The binder covers a largely helical surface of an archaeal DNA topoisomerase I, where nonpolar side chains lie among glutamates and beside a short loop. The effects on binding described here are computed, as are the structures; none is measured.

Target sequence: MSCKICGRRAKSEFCRRHEEAYKSILEVYREWQEAMSISWREYLEEIAKNPYSGRWVKDVASYLLSKSAAEEKR

Starting minibinder, 86 residues: MSKEEILKRIAEIAERLKELGLLKMVVAHVKLSDDFSEKDKELIKRIVNAYENDDEEKAMELLRELSKSDIKKLLEIFEYVLKLFQ

Modelled complex:
């Protein structure tokens, strides 16, 4: 299988690095909600633009945002 | 800046973030960063815990375990979190 984000070899939808990043995004979301009263979409937007977010995390956040935008336009 | 100047600045910001209830946001940013080893992420979690408990002596002891380059990266995150919520 190929990673939906980067096309690298994957055992699932994501390669190992992007899957680990996805799990981190889910784990940290609760802390951001408590601090900012922020929705899932707003959280992903902040992660994608945040200069201190890692590359793998930014990749996943950007992918999820673009996927949601494409589905809405349908 | 010297390492001691960076540490002093971190301590100033940590006091401000504690007043705002935002110290945990530093840990959240570190968890999503590529700039720290897992060992250093755990150390930073302990540093923030020490500030949460008003144990500045412990926090400074733990901060000094980080390299100057890592402490500088950590200062940038402290500054960013403070800026984000002003």
């Amino acid at each position: 299988m190929s990673c939906k984000i980067c096309g690298r070899r994957a055992k699932s939808e994501f390669c190992r690095r992007h899957e680990e990043a996805y799990k981190s995004i889910l784990e940290v979301y609760r802390e951001w909600q408590e601090a900012m009263s922020i929705s899932w979409r707003e959280y992903l937007e902040e992660i994608a633009k945040n200069p201190y977010s890692g590359r793998w995390v930014k990749d996943v956040a950007s992918y999820l945002l673009s996927k949601s935008a494409a589905e809405e336009k349908r | 800046m010297s390492k001691e100047e960076i540490l002093k600045r971190i301590a100033e910001i940590a006091e401000r973030l504690k007043e705002l209830g935002l110290l945990k946001m530093v840990v959240a940013h570190v968890k999503l960063s590529d700039d720290f080893s897992e060992k250093d992420k755990e150390l930073i979690k302990r540093i923030v815990n020490a500030y949460e408990n008003d144990d500045e002596e412990k926090a400074m002891e733990l901060l000094r375990e980080l390299s100057k380059s890592d402490i500088k990266k950590l200062l940038e995150i402290f500054e960013y979190v403070l800026k984000l919520f002003q």

Binder helix 2 lies across target V28, W32 and I47, while helix 5 meets target M36 and the loop running from N50 to G54. Each mutant is made from, and compared with, the best binder so far, called the reference.

## Mutant 1

Binder L32, in helix 2, nestles among target S24, V28, I47 and V57. Binder D34, in the following loop, touches target G54 and hydrogen-bonds to the R55 backbone. What follows from L to Y at position 32 and D to T at position 34?

Result: The modelled interface deteriorates sharply. Y32 keeps leucine's contacts and adds a hydrogen bond to target Y43, but T34 loses the bond to R55. Either mutation could be responsible.

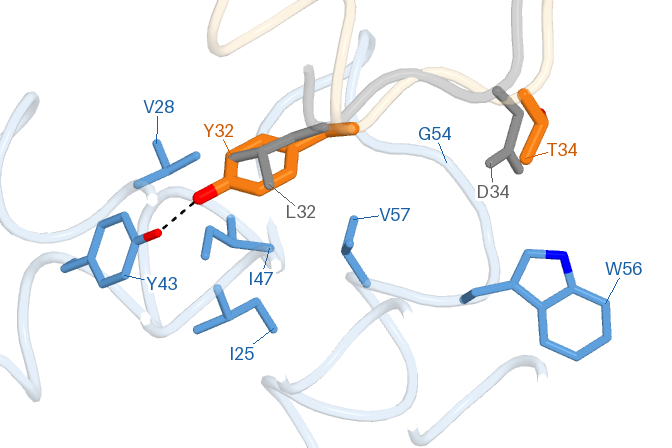
L to Y at position 32 and D to T at position 34 (old gray, new orange), with target residues including V28, Y43 and G54 (blue). Here and below, any dashes link polar atoms that lie close in one sampled model; the discussion ignores those that don't recur across predictions.

## Mutant 2

Binder Y80, in helix 5, rests on target N50, P51 and Y52 and hydrogen-bonds to E46. What if Y to E at position 80 accompanies D to I at position 34, the partner of target R55?

Result: This pair is expected to hurt greatly. No reliable binding arrangement emerges, so the cause cannot be traced to particular contacts.

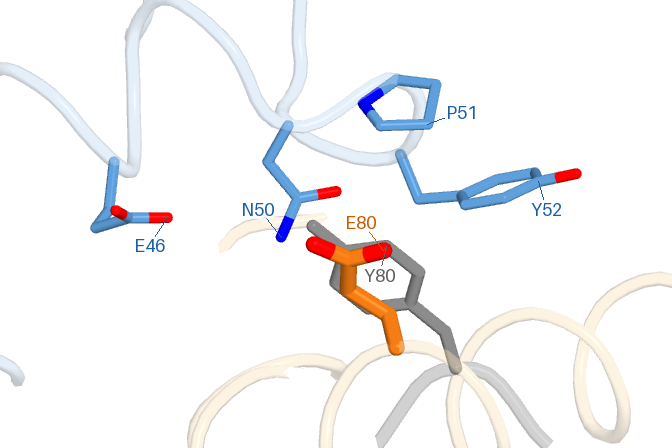
Y to E at position 80, with target E46, N50, P51 and Y52.

## Mutant 3

Binder K31, in helix 2, touches target V28 and forms salt bridges with E27 and E31. How does K to A at position 31 fare with D to W at position 34, beside target G54?

Result: The modelled interface deteriorates severely, leaving the binder's placement uncertain. Alanine cannot form salt bridges and tryptophan lacks aspartate's carboxylate, so both may contribute.

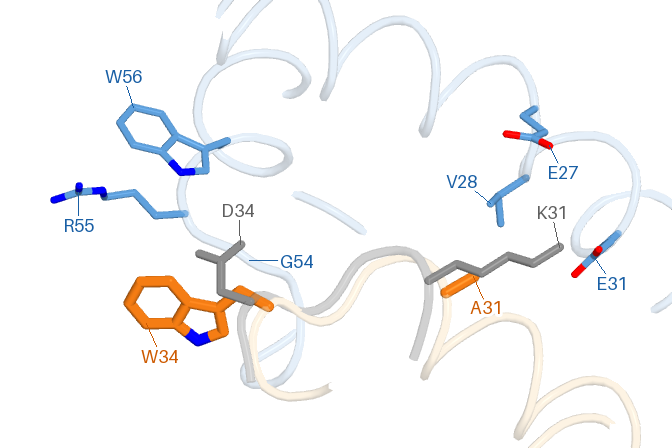
K to A at position 31 and D to W at position 34, with target E27, E31, G54 and R55.

## Mutant 4

What does D to Y at position 34 do alone, replacing the aspartate bonded to the target's R55 backbone?

Result: It is expected to hurt badly, and the binder finds no convincing position. With threonine, isoleucine and tryptophan also appearing in poor mutants, this suggests the site needs aspartate's compact hydrogen-bond acceptor.

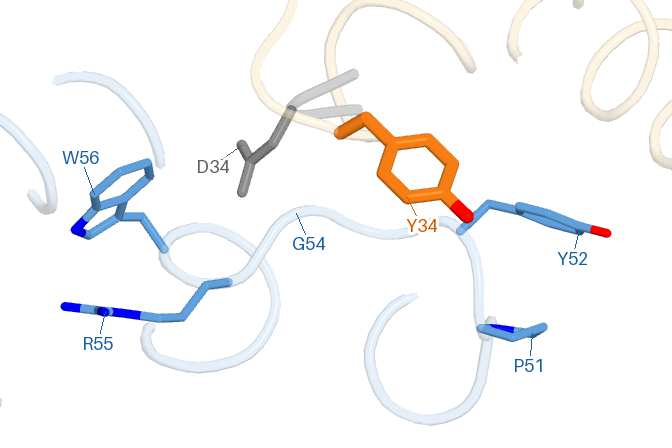
D to Y at position 34, with target G54, R55 and W56.

## Mutant 5

Binder Y80 offers its ring to the target loop and its hydroxyl to target E46. What happens with Y to F at position 80?

Result: The modelled interface holds about steady, and the reference stays. F80 loses the hydrogen bond but still covers target N50, P51 and Y52, suggesting that the hydroxyl adds little.

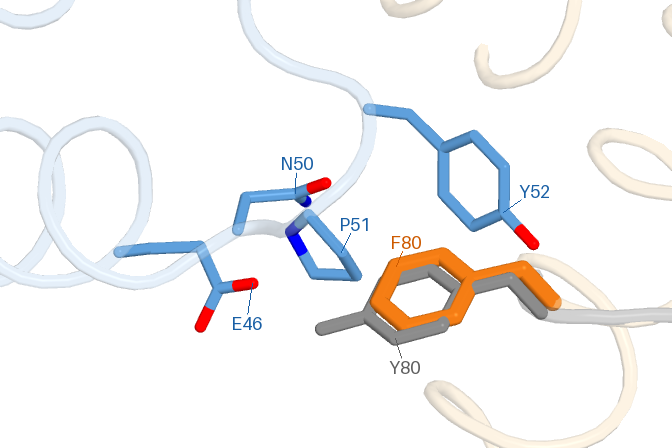
Y to F at position 80, with target E46, N50, P51 and Y52.

## Mutant 6

Binder E76, in helix 5, leans against target Y52. What comes of E to L at position 76?

Result: Little change is expected, and the mutation is not kept. Leucine also meets Y52, so this contact probably does not depend on charge.

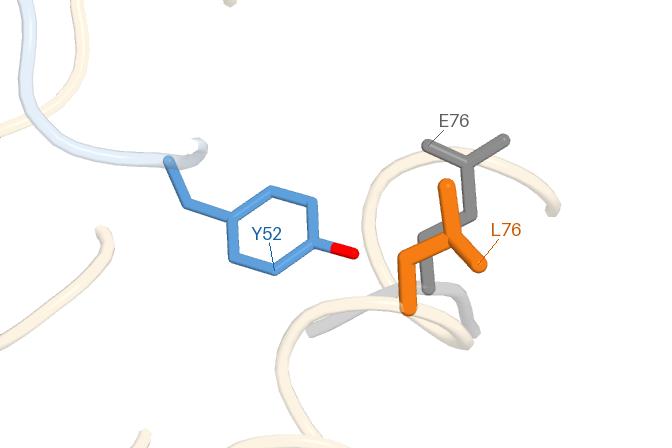
E to L at position 76, with target Y52.

## Mutant 7

Besides its side-chain packing, binder L32 shares a backbone hydrogen bond with target G54. What does L to P at position 32 do?

Result: Proline is expected to hurt greatly, and no trustworthy complex emerges. Lacking an amide hydrogen and leucine's reach, it may both distort helix 2 and leave the nonpolar patch unfilled.

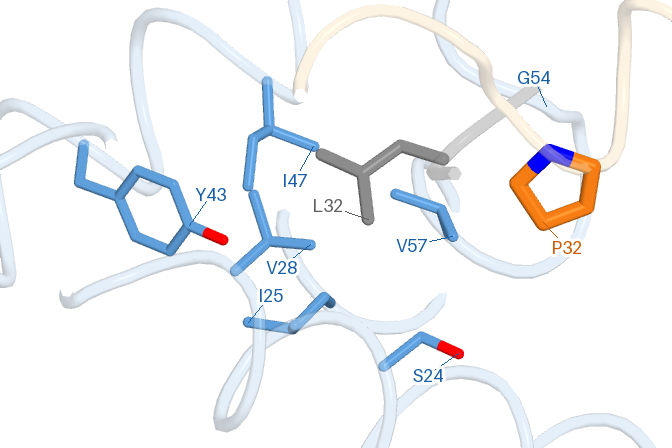
L to P at position 32, laid onto the earlier design's pose, with target V28, I47, G54 and V57.

## Mutant 8

Binder L22, in helix 2, only grazes target A35. How does L to Q at position 22 fare?

Result: The modelled interface improves, making this the new reference. Q22 hardly reaches A35 either, while binder F85 gains contact with it and binder K31 loses its bridge to target E31. A polar residue may suit this edge, but the contacts offer no clear explanation.

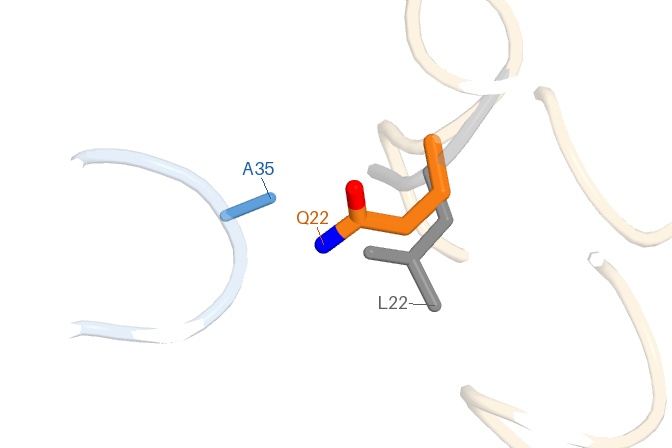
L to Q at position 22, with target A35.

## Mutant 9

Binder E76 and I77 both touch target Y52. What follows from E to H at position 76 and I to A at position 77?

Result: Together they are expected to hurt substantially. H76 still meets Y52, but A77 has no lasting contact, and binder H29 and Y80 slip off target W32 and P51, respectively. Since position 76 tolerates leucine, the lost isoleucine bulk is the likelier cause, though it is not tested alone.

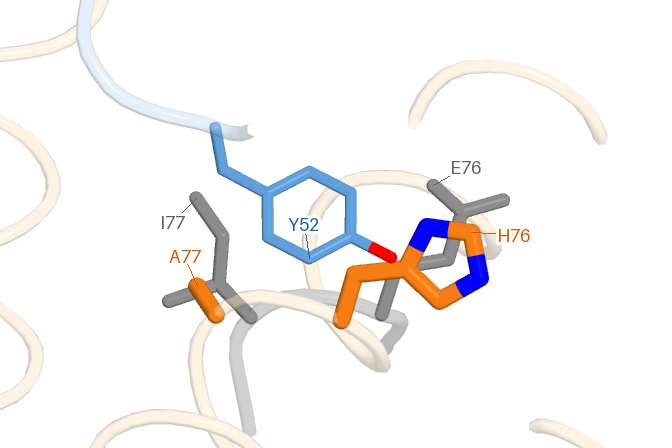
E to H at position 76 and I to A at position 77, with target Y52.

## Mutant 10

Binder A28, in helix 2, lightly brushes target V28, E31 and W32. What happens with A to G at position 28?

Result: The modelled interface deteriorates. G28 has the same faint contacts; binder K31 regains its bridge to target E31, and binder F85 leaves target A35. Glycine's flexibility may loosen the helix.

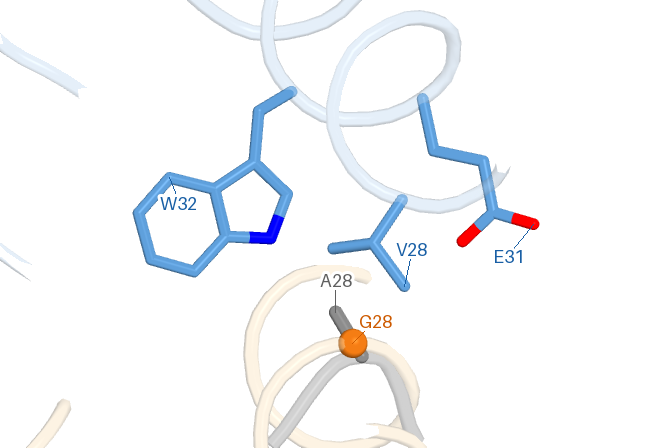
A to G at position 28, with target V28, E31 and W32.

## Mutant 11

In helix 5, binder Y80 lies on target N50, P51 and Y52, while binder L84 has no consistent partner. What about Y to H at position 80 with L to M at position 84?

Result: The pair is expected to help, and both join Q22 in the reference. H80 hydrogen-bonds to target N50 while retaining P51 and Y52, and M84 reaches target W32 and M36. Either the polar ring or the flexible nonpolar chain could supply the gain.

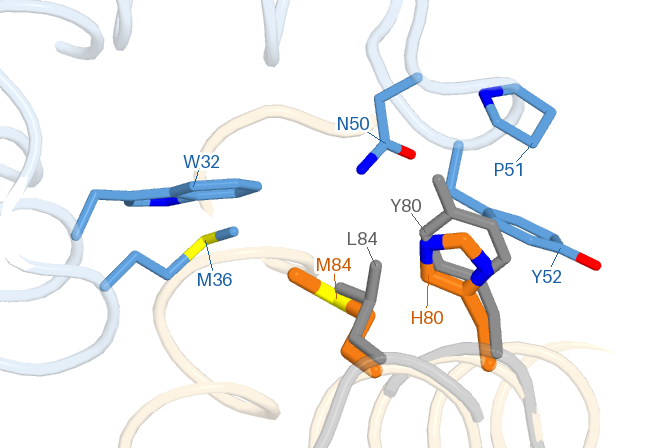
Y to H at position 80 and L to M at position 84, with target W32, M36, N50 and Y52.

## Mutant 12

Binder E57, in helix 4, makes no sustained target contact. What does E to S at position 57 do?

Result: The modelled interface is essentially unchanged, probably because serine is equally out of reach. The reference keeps E57.

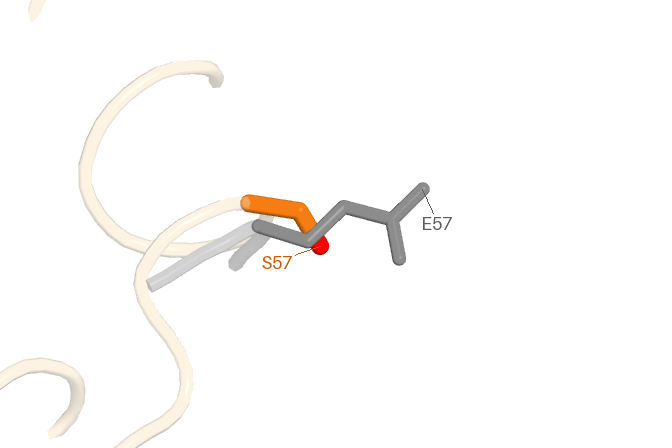
E to S at position 57, with no target residue near enough to draw.

## Mutant 13

Binder H80 bonds to target N50, and binder F85, also in helix 5, covers target A35 and M36. How do H to E at position 80 and F to L at position 85 fare?

Result: The modelled interface deteriorates steeply. E80 puts negative charge near target E46, L85 scarcely reaches A35 and M36, and binder H29 loses its bond to N50. Repulsion and weaker packing plausibly both contribute.

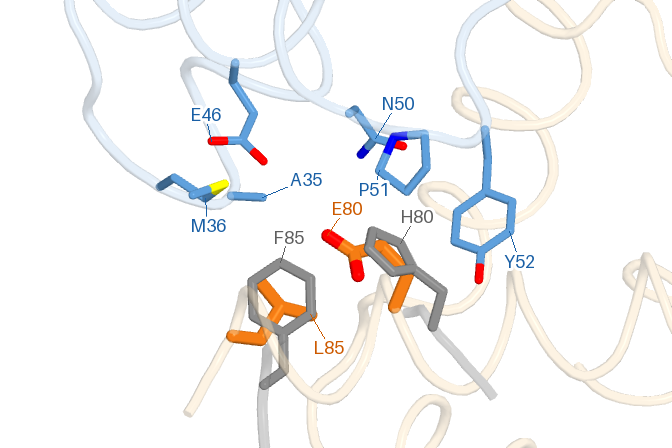
H to E at position 80 and F to L at position 85, with target A35, M36, E46 and N50.

## Mutant 14

Binder Q22 skims target A35, and binder H80 engages target N50, P51 and Y52. What comes of Q to I at position 22 with H to Y at position 80?

Result: This combination is expected to hurt. I22 makes no stable contact, Y80 hydrogen-bonds to target E46 instead of N50, and binder M84 loses target M36. Salt bridges gained by binder K24 and K31 apparently do not compensate, and neither mutation can be singled out.

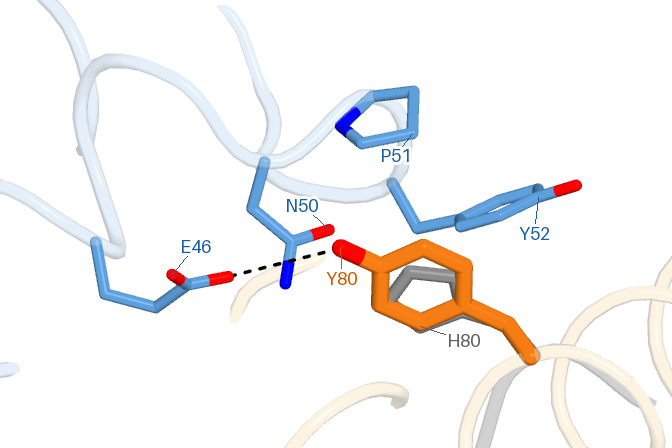
H to Y at position 80, with target E46, N50, P51 and Y52.

## Mutant 15

Binder K8, in helix 1, has no regular target partner. What happens with the charge reversal K to E at position 8?

Result: No appreciable effect is expected, and K8 stays. Glutamate likewise sits away from the target, which probably explains the indifference.

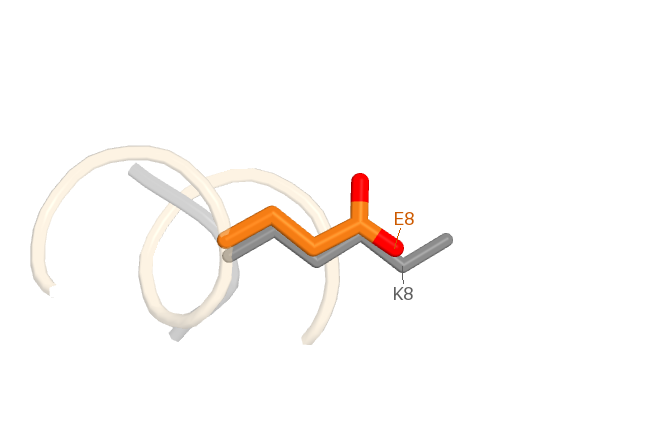
K to E at position 8, with no target residue near enough to draw.

## Mutant 16

Binder K45, in helix 3, also lacks a regular target partner. What happens with K to E at position 45?

Result: The modelled interface improves, and E45 enters the reference. It makes no lasting target contact, although binder K24 now touches target E31. The contacts leave the gain largely unexplained.

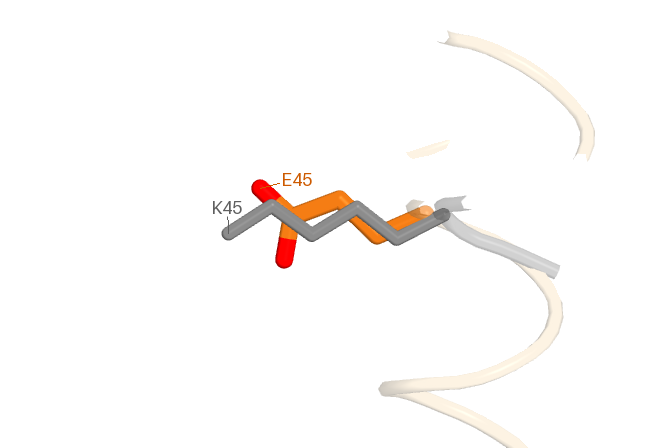
K to E at position 45, with no target residue near enough to draw.

## Mutant 17

Binder M25, in helix 2, lies against target E31, W32 and A35. How does M to H at position 25 fare?

Result: Histidine is expected to hurt greatly. It keeps W32 and A35 but loses E31; a rigid, polar ring probably fits this patch less well than pliable methionine.

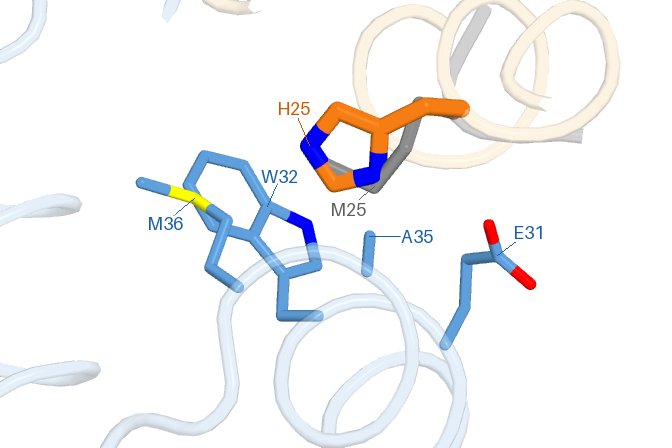
M to H at position 25, with target E31, W32, A35 and M36.

## What the target wants

The best design is mutant 16, predicted to be far better than the start, with a confidently modelled interface. It carries L to Q at position 22, K to E at position 45, Y to H at position 80 and L to M at position 84.

Final sequence: MSKEEILKRIAEIAERLKELGQLKMVVAHVKLSDDFSEKDKELIERIVNAYENDDEEKAMELLRELSKSDIKKLLEIFEHVLKMFQ

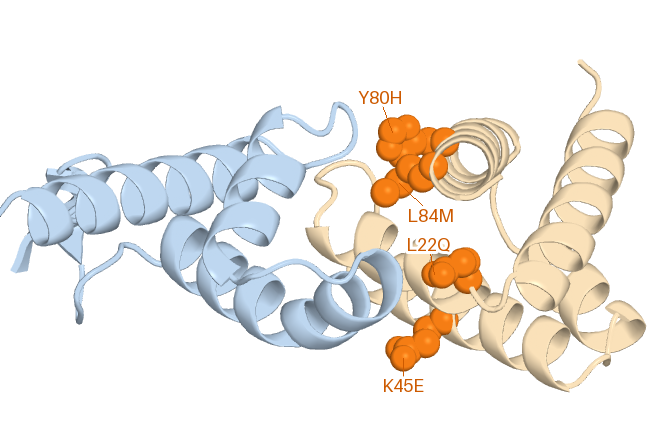
The final complex, with the target pale blue, the binder pale orange and the mutated side chains as orange spheres.

The predictions favor a nonpolar face on binder helix 2: M25 against target W32 and A35, alanine rather than glycine at position 28, and L32 among target V28, I47 and V57. Binder H29 and D34 add hydrogen bonds to target N50 and the R55 backbone, respectively.

On helix 5, they favor I77 against target Y52, a ring at position 80 on the target loop, and sizeable nonpolar residues at 84 and 85 over target M36, with H80 and M84 the best pairing tried. Outside the main contacts, they prefer binder Q22 and E45, for unclear reasons.

The predictions argue against replacing binder D34, or placing proline at 32 or histidine at 25. On evidence from paired mutations only, they also discourage shrinking positions 77 and 85 or bringing negative charge near target E46.